# Tuning a minibinder against an alpha/beta fold hydrolase

The target is an alpha/beta fold hydrolase from Rubrobacteraceae, possibly one domain of a larger protein.

Target sequence: METIWKSERVPGEPGISVNRAGDGPDPVICLHGITAQHRAFTAAARRVGPVRGLAGVDLRGRGDSDKPDSGYGLEAHANDVVRVLDHLGLEQATMAGHSMGAFVAIKTALMFPGRVRALVLLDGGWPRTEVPLQEDMTEEQRREAEAIREGLARAFSRLDMVFETPDDYLNFWFPDQNLTMKDLPPDLADYYRYDLQKVEGGYNPKCSSEAAKQDSPSVTKTSPTIEEMRAVGCPVALVRASEGFFPGSRPLIPDETRDAMAGALDIRAEMVLPGANHYTMMWPPYTRQWDDLLRSDEWYR

Starting sequence of the 78-residue minibinder: SNSAKVVRLVKEAREIVNSSPNLSPEEIEEAYELADKAIFILLMNGAFGVDLDEADEEFREAVEELKEIVRYLRRISQ

The two are predicted to dock like this:
């Protein structure tokens, strides 16, 4: 399947890959999660590209962007986003961020308020919170936290692996099922193929393991506080999955967190996606519930 | 259970595929949406220990059926 994305390189240190779907003069800037890349927005791009356009950024350390050994964190990513705006000749833009990308979008609005017209936060961007001490957790809370930690550690472990074939990469996630790329819907297969680069001995993920490690604090320890978030001066749309990282888990942004965000941000549109989790919200059928927020500015007028 | 969700999603997708030798674009999209949900449940098992009964024969048959449905939908969508 031919990609709908047209790549450009923003020169500099690091070089940043920005990827266009559609050729409109006012694209939405799209910012992916911690180990992802711009093709996480492909489903939205199919509906938004023809009417407005999207510019999907491969954040430093990911996709086809350069992968320095250091210099990660929300401030570094926000500076790169402004470099993308300058390269595209945009004085300002609406920005959509998923997961860590939502924190990058908020940080960009805080550091460069004149460059951000509006934010669409996709299951991310909650204020910095105090983590409970492990001894204060219930046994159920402890088991859930451990399962999440183990799942994330396993997912990050792939970043240092070499897979003989692209299908071996797919079967890392579900061994013994003999899945192939042809077993996936085309846009999802395209996402996983783009995730890989050729190396000696096979294929290796494009996301830098070091980048993921250095950026992990961005959603907990170094994210903006609720007080810092009050300085975001642009309209905000908030989209939440009804479930967290896996089916049946608690949402990442429960109602009490949403209420805190609404006290700090100018939320002008919001929704919860019934039955979606943190990952499936980016794919059909859930994208159709929120991608109208990217098609025009009418939701905040 | 998550295994039961996969079985149900695959059964629903198969019913759409079997409804006509010439599926409309809307029917193709609907079947893809069901398949996407099932595939994401499978993928999340590897990362987050989602409870799937991989020894269950009905579940394993559903996974094979899912693969065939997706391959078919890709062929007729070209």
């Amino acid at each position: 399947m031919e990609t709908i994305w047209k790549s450009e390189r923003v020169p500099g240190e690091p070089g940043i890959s920005v990827n266009r779907a559609g050729d409109g003069p006012d694209p939405v800037i799209c910012l992916h999660g911690i180990t992802a890349q711009h093709r996480a927005f492909t489903a939205a791009a199919r509906r938004v590209g023809p009417v407005r356009g999207l510019a999907g950024v491969d954040l430093r350390g990911r996709g086809d962007s350069d992968k320095p050994d250091s210099g990660y964190g929300l401030e570094a990513h926000a500076n790169d986003v402004v470099r993308v705006l300058d390269h595209l000749g945009l004085e300002q833009a609406t920005m959509a961020g998923h997961s860590m990308g939502a924190f990058v979008a908020i940080k960009t609005a805080l550091m460069f308020p004149g460059r951000v017209r509006a934010l669409v936060l996709l299951d991310g961007g909650w204020p910095r919170t105090e983590v409970p001490l492990q001894e204060d957790m219930t046994e159920e809370q402890r088991r859930e936290a451990e399962a999440i930690r183990e799942g994330l550690a396993r997912a990050f472990s792939r970043l240092d692996m070499v897979f003989e074939t692209p299908d071996d990469y797919l079967n890392f996630w579900f061994p013994d099922q003999n899945l192939t790329m042809k077993d996936l819907p085309p846009d999802l297969a395209d996402y996983y193929r783009y995730d890989l680069q050729k190396v000696e001995g096979g294929y290796n993920p494009k996301c830098s393991s070091e980048a993921a490690k250095q950026d992990s604090p961005s959603v907990t320890k170094t994210s903006p506080t609720i007080e810092e978030m009050r300085a975001v001066g642009c309209p905000v749309a908030l989209v939440r999955a009804s479930e967290g990282f896996f089916p049946g888990s608690r949402p990442l942004i429960p109602d009490e967190t949403r209420d805190a965000m609404a006290g700090a941000l100018d939320i002008r549109a919001e929704m919860v996606l019934p039955g979606a989790n943190h990952y499936t919200m980016m794919w059909p059928p859930y994208t159709r519930q929120w991608d109208d927020l990217l098609r025009s500015d009418e939701w905040y007028r | 259970s998550n295994s039961a969700k996969v079985v149900r999603l695959v059964k629903e997708a198969r019913e759409i595929v079997n409804s006509s030798p010439n599926l409309s674009p809307e029917e193709i999209e609907e079947a893809y949406e069901l398949a996407d949900k099932a595939i994401f449940i499978l993928l999340m098992n590897g990362a987050f220990g989602v409870d799937l009964d991989e020894a269950d024969e009905e579940f394993r048959e559903a996974v094979e059926e899912l693969k065939e449905i997706v391959r078919y939908l890709r062929r007729i969508s070209q």

The site spans target helices and loops. It offers aromatic residues (W173, F174, F246, Y279, W283), a leucine- and proline-rich stretch from L184 to L188, and charges at D176, D183 and R288. The binder meets it mainly with its second and third helices.

All structures and binding outcomes here come from computer prediction, not measurement. Each round alters the running best, initially the starting design, and is compared with it.

## Round 1: N2R

Binder N2, in the first helix, only grazes target P247. What does a long, positive arginine do here?

Prediction: The variant is expected to be a weaker binder. It cannot be placed reliably on the target, so contacts offer no explanation. N2 stays.

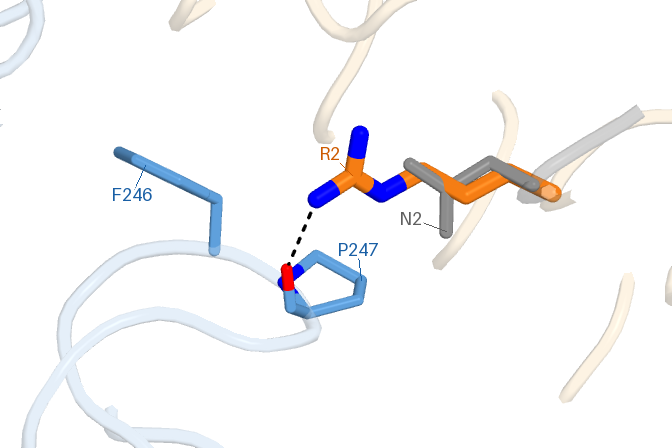
N2R near target F246 and P247, with the old side chain gray, the new one orange and target residues blue. Throughout, dashed lines are the polar contacts of just the one model drawn; the text follows the consensus of the predictions, so the two can differ.

## Round 2: N2V

Does a small, nonpolar valine suit the spot where binder N2 brushes target P247?

Prediction: This is a predicted loss, again without a dependable model of the complex. Two very different replacements both fall short, so asparagine may help the start of the binder's helix. It is retained.

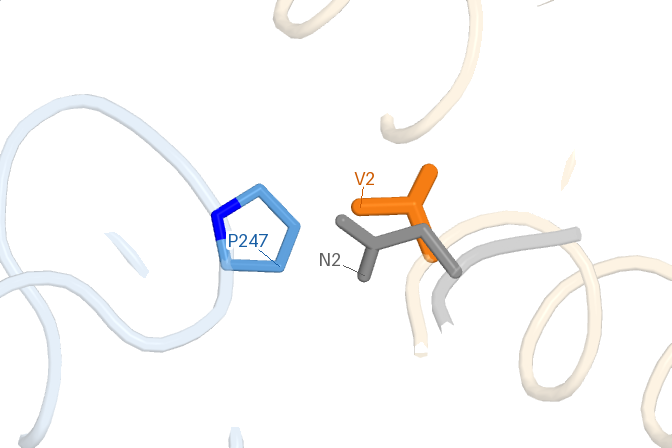
N2V beside target P247.

## Round 3: N2W + Y32M + K67N

Binder N2 skims target P247, and second-helix Y32 rests on target P185 and P186. In the third helix, K67 hydrogen-bonds to the backbone of target Q177 and N178 and lies against L179 and D183. What happens when all three change?

Prediction: A much weaker binder is expected, and the changes are dropped. The bound arrangement is uncertain. Losing a ring against the prolines or the reach of lysine could matter, but the effects cannot be separated.

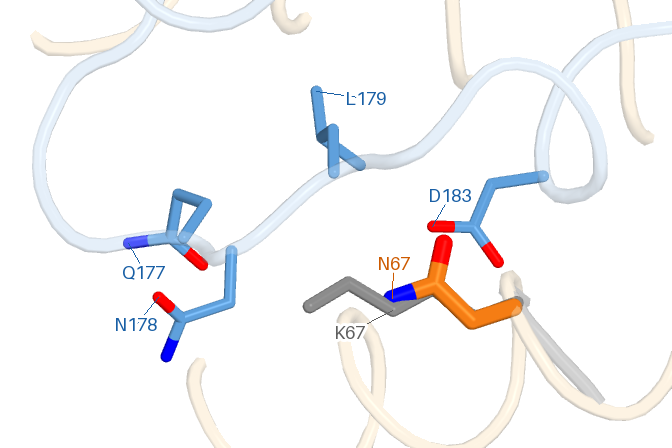
K67N laid onto the earlier design's pose, with target Q177, N178, L179 and D183.

## Round 4: A47V + K67M + R71K

Binder A47, late in the second helix, touches target W173. Binder K67 bonds to the target backbone at Q177 and N178, while its helix neighbour R71 forms a salt bridge with target D183. How does this combination fare?

Prediction: The predicted loss is large, and no trustworthy placement emerges. Methionine cannot donate lysine's hydrogen bonds, and branched valine suits helices less than alanine does; either may contribute. The starting design stands.

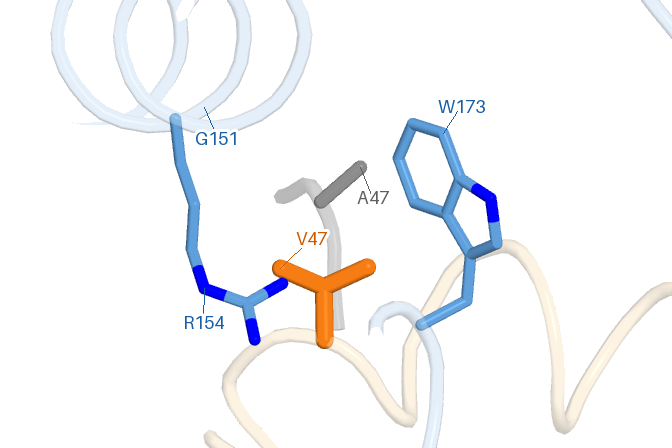
A47V laid onto the earlier design's pose, with target G151, R154 and W173.

## Round 5: A47G

Binder A47 sits against target W173. What follows from removing its methyl group?

Prediction: Binding is expected to weaken, so alanine stays. The new contacts are unresolved, but glycine plausibly gives up nonpolar surface and loosens the helix.

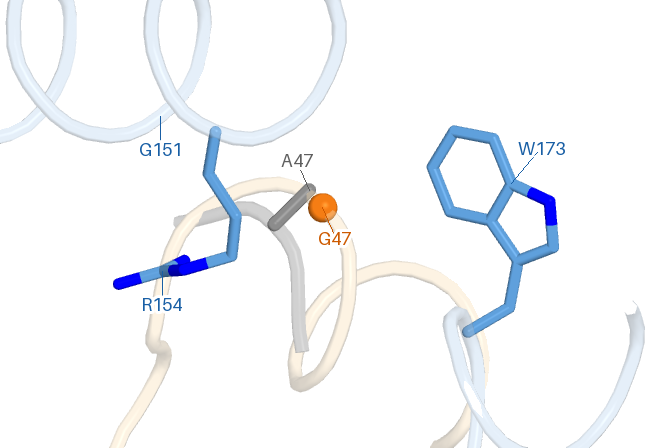
A47G near target G151, R154 and W173.

## Round 6: E33D

Binder E33, in the second helix, lies against target P284 and P285 and forms a salt bridge with R288. What if the same charge sits on a shorter side chain?

Prediction: The variant is expected to be a much stronger binder and becomes the running best. D33 keeps target P285 and the salt bridge but leaves P284. Binder I39 gains target F174, while binder D36, L43 and G46 lose contacts with target P185, Y192 and W173, respectively. Aspartate may hold the charge pair with less flexibility to give up, though the contacts alone do not explain so large an effect.

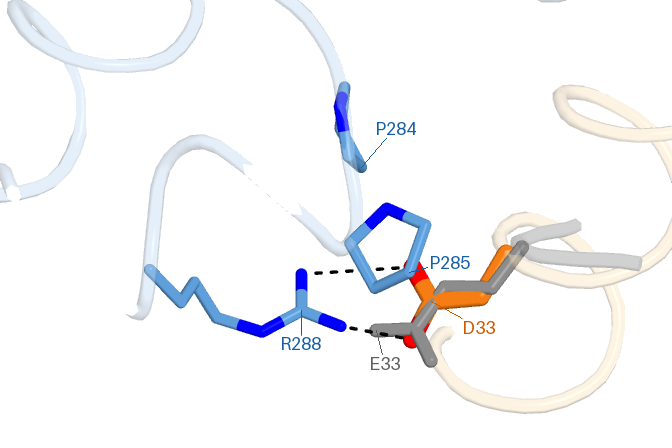
E33D with target P284, P285 and R288.

## Round 7: F48I

Binder F48, at the end of the second helix, nestles among target I148, G151, F245, F246 and Y279. How does isoleucine compare?

Prediction: It brings a large predicted loss, and F48 is kept. I48 reaches only target G151 and F246, and binder M44 also loses touch with F246. This pocket appears to need the breadth of a ring, beyond simple hydrophobicity.

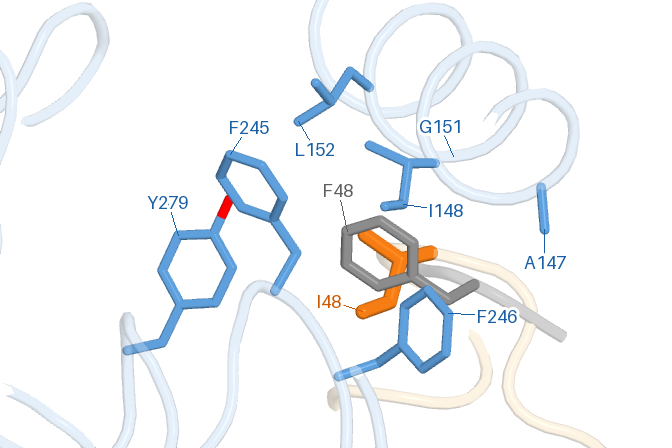
F48I among target I148, G151, F245, F246 and Y279.

## Round 8: D33N

Binder D33 touches target P285 and pairs with R288. What does a neutral amide of similar size do?

Prediction: A much weaker binder is expected. N33 still touches target P285, but the salt bridge is gone. Since shape hardly changes, negative charge is probably what counts, and D33 stays.

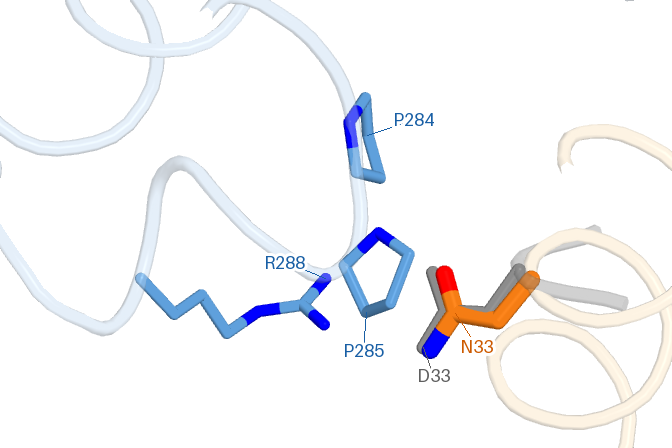
D33N with target P284, P285 and R288.

## Round 9: F48I + E54T + R74Y

Binder F48 fills the pocket by target F245, F246 and Y279. Binder loop residue E54 hydrogen-bonds to target Q177 but lies near the like charge of D176. Third-helix R74 bonds to the backbone of target M181 and L184 and touches K182 and P186. What is the net effect of replacing them?

Prediction: The result is a large predicted loss, and nothing carries forward. I48 again meets only target G151 and F246, T54 just skims target Q177, and Y74 keeps only target P186. Binder contacts around target F174 also reshuffle. F48I is costly alone, so the part played by the other changes is unclear.

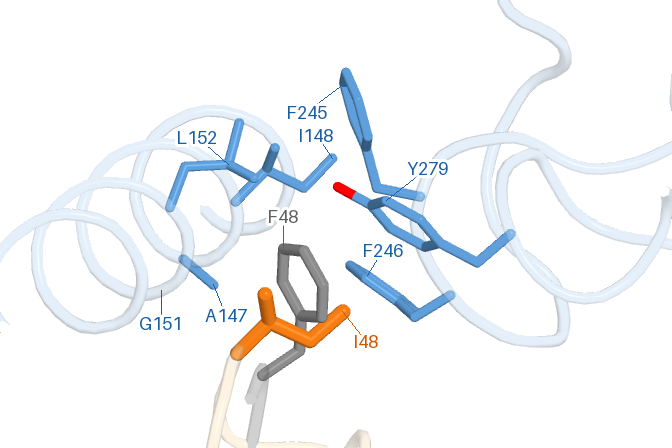
F48I, one of this round's changes, among target I148, G151, F245, F246 and Y279.

## Round 10: F40Y

Binder F40, midway along the second helix, presses against target L188, T280 and W283. What does an added hydroxyl do?

Prediction: Binding is expected to be far weaker, so F40 remains. Y40 keeps those neighbours and adds a hydrogen bond to target W283, so the contacts do not account for the result. Burying a polar group here may cost more than the bond repays.

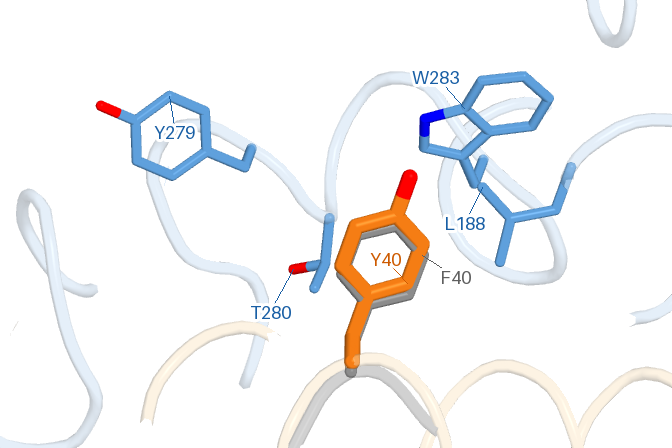
F40Y with target L188, Y279, T280 and W283.

## Round 11: I39G + L42Q + M44F

Along the binder's second helix, I39 touches target F174, L184 and P185, L42 touches target F174, and M44 meets target F246, P247 and Y279. How do glycine, glutamine and phenylalanine fare in their places?

Prediction: This variant is expected to be a much weaker binder and is set aside. Its position on the target is uncertain. Lost nonpolar surface at 39 and 42, or crowding at 44, could be responsible.

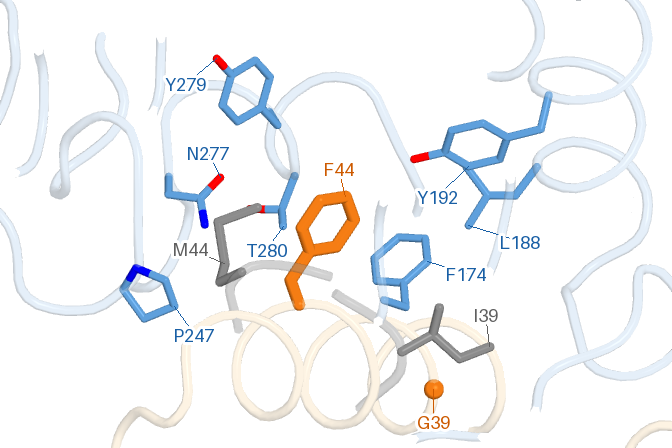
M44F and I39G with target F174, L188, P247 and Y279.

## Round 12: I39A + A47K + V70I

Binder I39 contacts target F174, L184 and P185, A47 contacts target W173, and third-helix V70 contacts target D183, L184 and P185. What comes of shrinking the first and enlarging the others?

Prediction: The set gives a predicted loss and is not kept. A39 makes only glancing contact, whereas K47 keeps target W173 and adds a hydrogen bond to Y279. I70 keeps the same partners, and binder D36 regains target P185. Reduced packing at 39 may outweigh the additions, though no change is isolated.

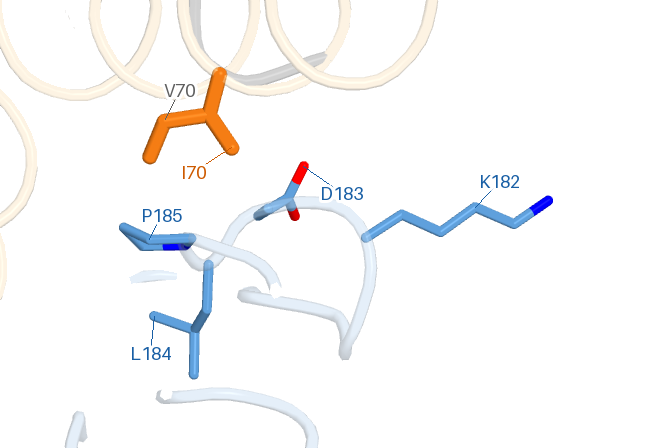
V70I with target K182, D183, L184 and P185.

## Round 13: M44A + A47R + E54K

Binder M44 lies against target F246, P247 and Y279, and A47 against target W173. Binder E54 bonds to target Q177, close to negative D176. What happens when bulk is redistributed and the loop charge reversed?

Prediction: A stronger binder is expected, and all three changes join the running best. A44 keeps only target P247. R47 spans target W173 and Y279, hydrogen-bonding to Y279 and, through its backbone, to R154. K54 forms a salt bridge with target D176 and bonds to the P175 backbone. Turning repulsion into attraction probably helps, and a small residue at 44 may make room for a long one at 47, but the credit belongs to the set.

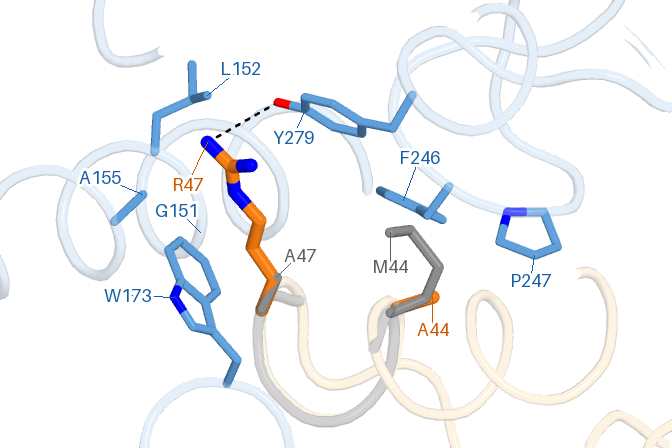
A47R and M44A with target W173, F246, P247 and Y279.

## Round 14: D36Y + I39L + R47M

Binder D36, in the second helix, only brushes target P185, L188 and P284. Binder I39 touches target F174, L184 and P185, while R47 lies along target W173 and Y279 and bonds to Y279 and R154. How does a less charged face perform?

Prediction: This is a predicted gain and the new running best. Y36 settles against target P185, L188, W283 and P284. L39 keeps target L184 and P185, and M47 keeps target W173 and Y279 without the hydrogen bonds. Covering a nonpolar patch with a ring at 36 is a plausible cause, although it is not tested alone.

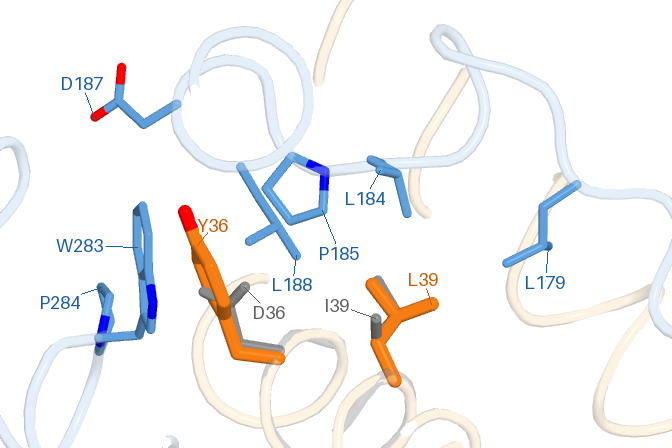
I39L and D36Y with target L184, P185, L188, W283 and P284.

## Round 15: Y36F + K37E + F40V

Binder Y36 covers target P185, L188, W283 and P284, and adjacent K37 leans on target P285 and Y286. Binder F40 meets target L188, Y279, T280 and W283. What results from removing a hydroxyl, reversing a charge and trading a ring for valine?

Prediction: The predicted loss is large, and the running best is unchanged. F36 and V40 keep the same partners. E37 leaves target P285 but hydrogen-bonds to Y286, and binder A44 loses target P247. Valine may underfill the space at 40, but these modest contact shifts do not single out a cause.

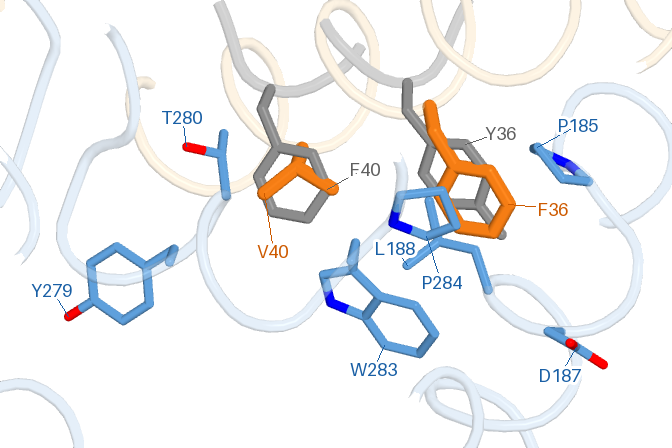
Y36F and F40V with target P185, L188, Y279, T280, W283 and P284.

## What this target wants from a binder

The overall best comes from round 14. It carries E33D + D36Y + I39L + M44A + A47M + E54K and is expected to be a much stronger binder than the start.

Final sequence: SNSAKVVRLVKEAREIVNSSPNLSPEEIEEAYDLAYKALFILLANGMFGVDLDKADEEFREAVEELKEIVRYLRRISQ

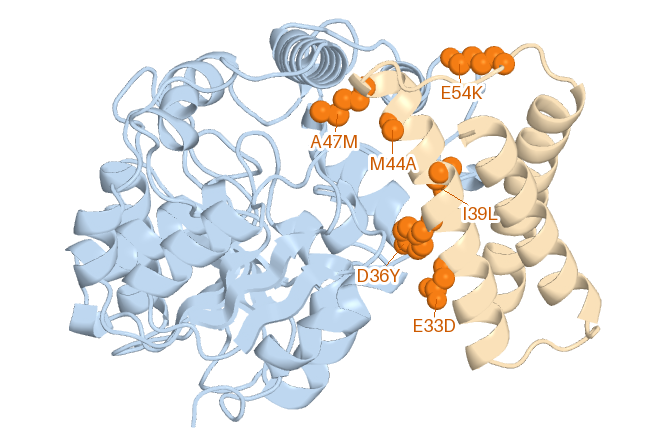
The final complex, with the target pale blue, the binder pale orange and side chains that differ from the start as orange spheres.

The predictions favor a largely nonpolar second helix with well-placed charges around it. Single changes give the clearest evidence: aspartate at binder position 33 facing target R288, phenylalanine at 40 against target L188 and W283, and phenylalanine at 48 in the pocket by target F245, F246 and Y279.

Grouped changes support, less directly, tyrosine at binder position 36, leucine at 39, a small residue at 44 with methionine at 47, and lysine at 54 opposite target D176. In the third helix, long, positive K67, R71 and R74 engage the target stretch from Q177 to L184, and every set replacing one of them gives a predicted loss.

The predictions disfavor neutralizing binder position 33, adding a hydroxyl at 40, swapping the ring at 48 for isoleucine, placing glycine at 47, and putting arginine or valine at 2. Shrinking 39 or 40 also looks risky, though it is tested only in combination. An extra hydrogen bond does not guarantee a predicted gain: matching size and charge to each patch appears to matter more.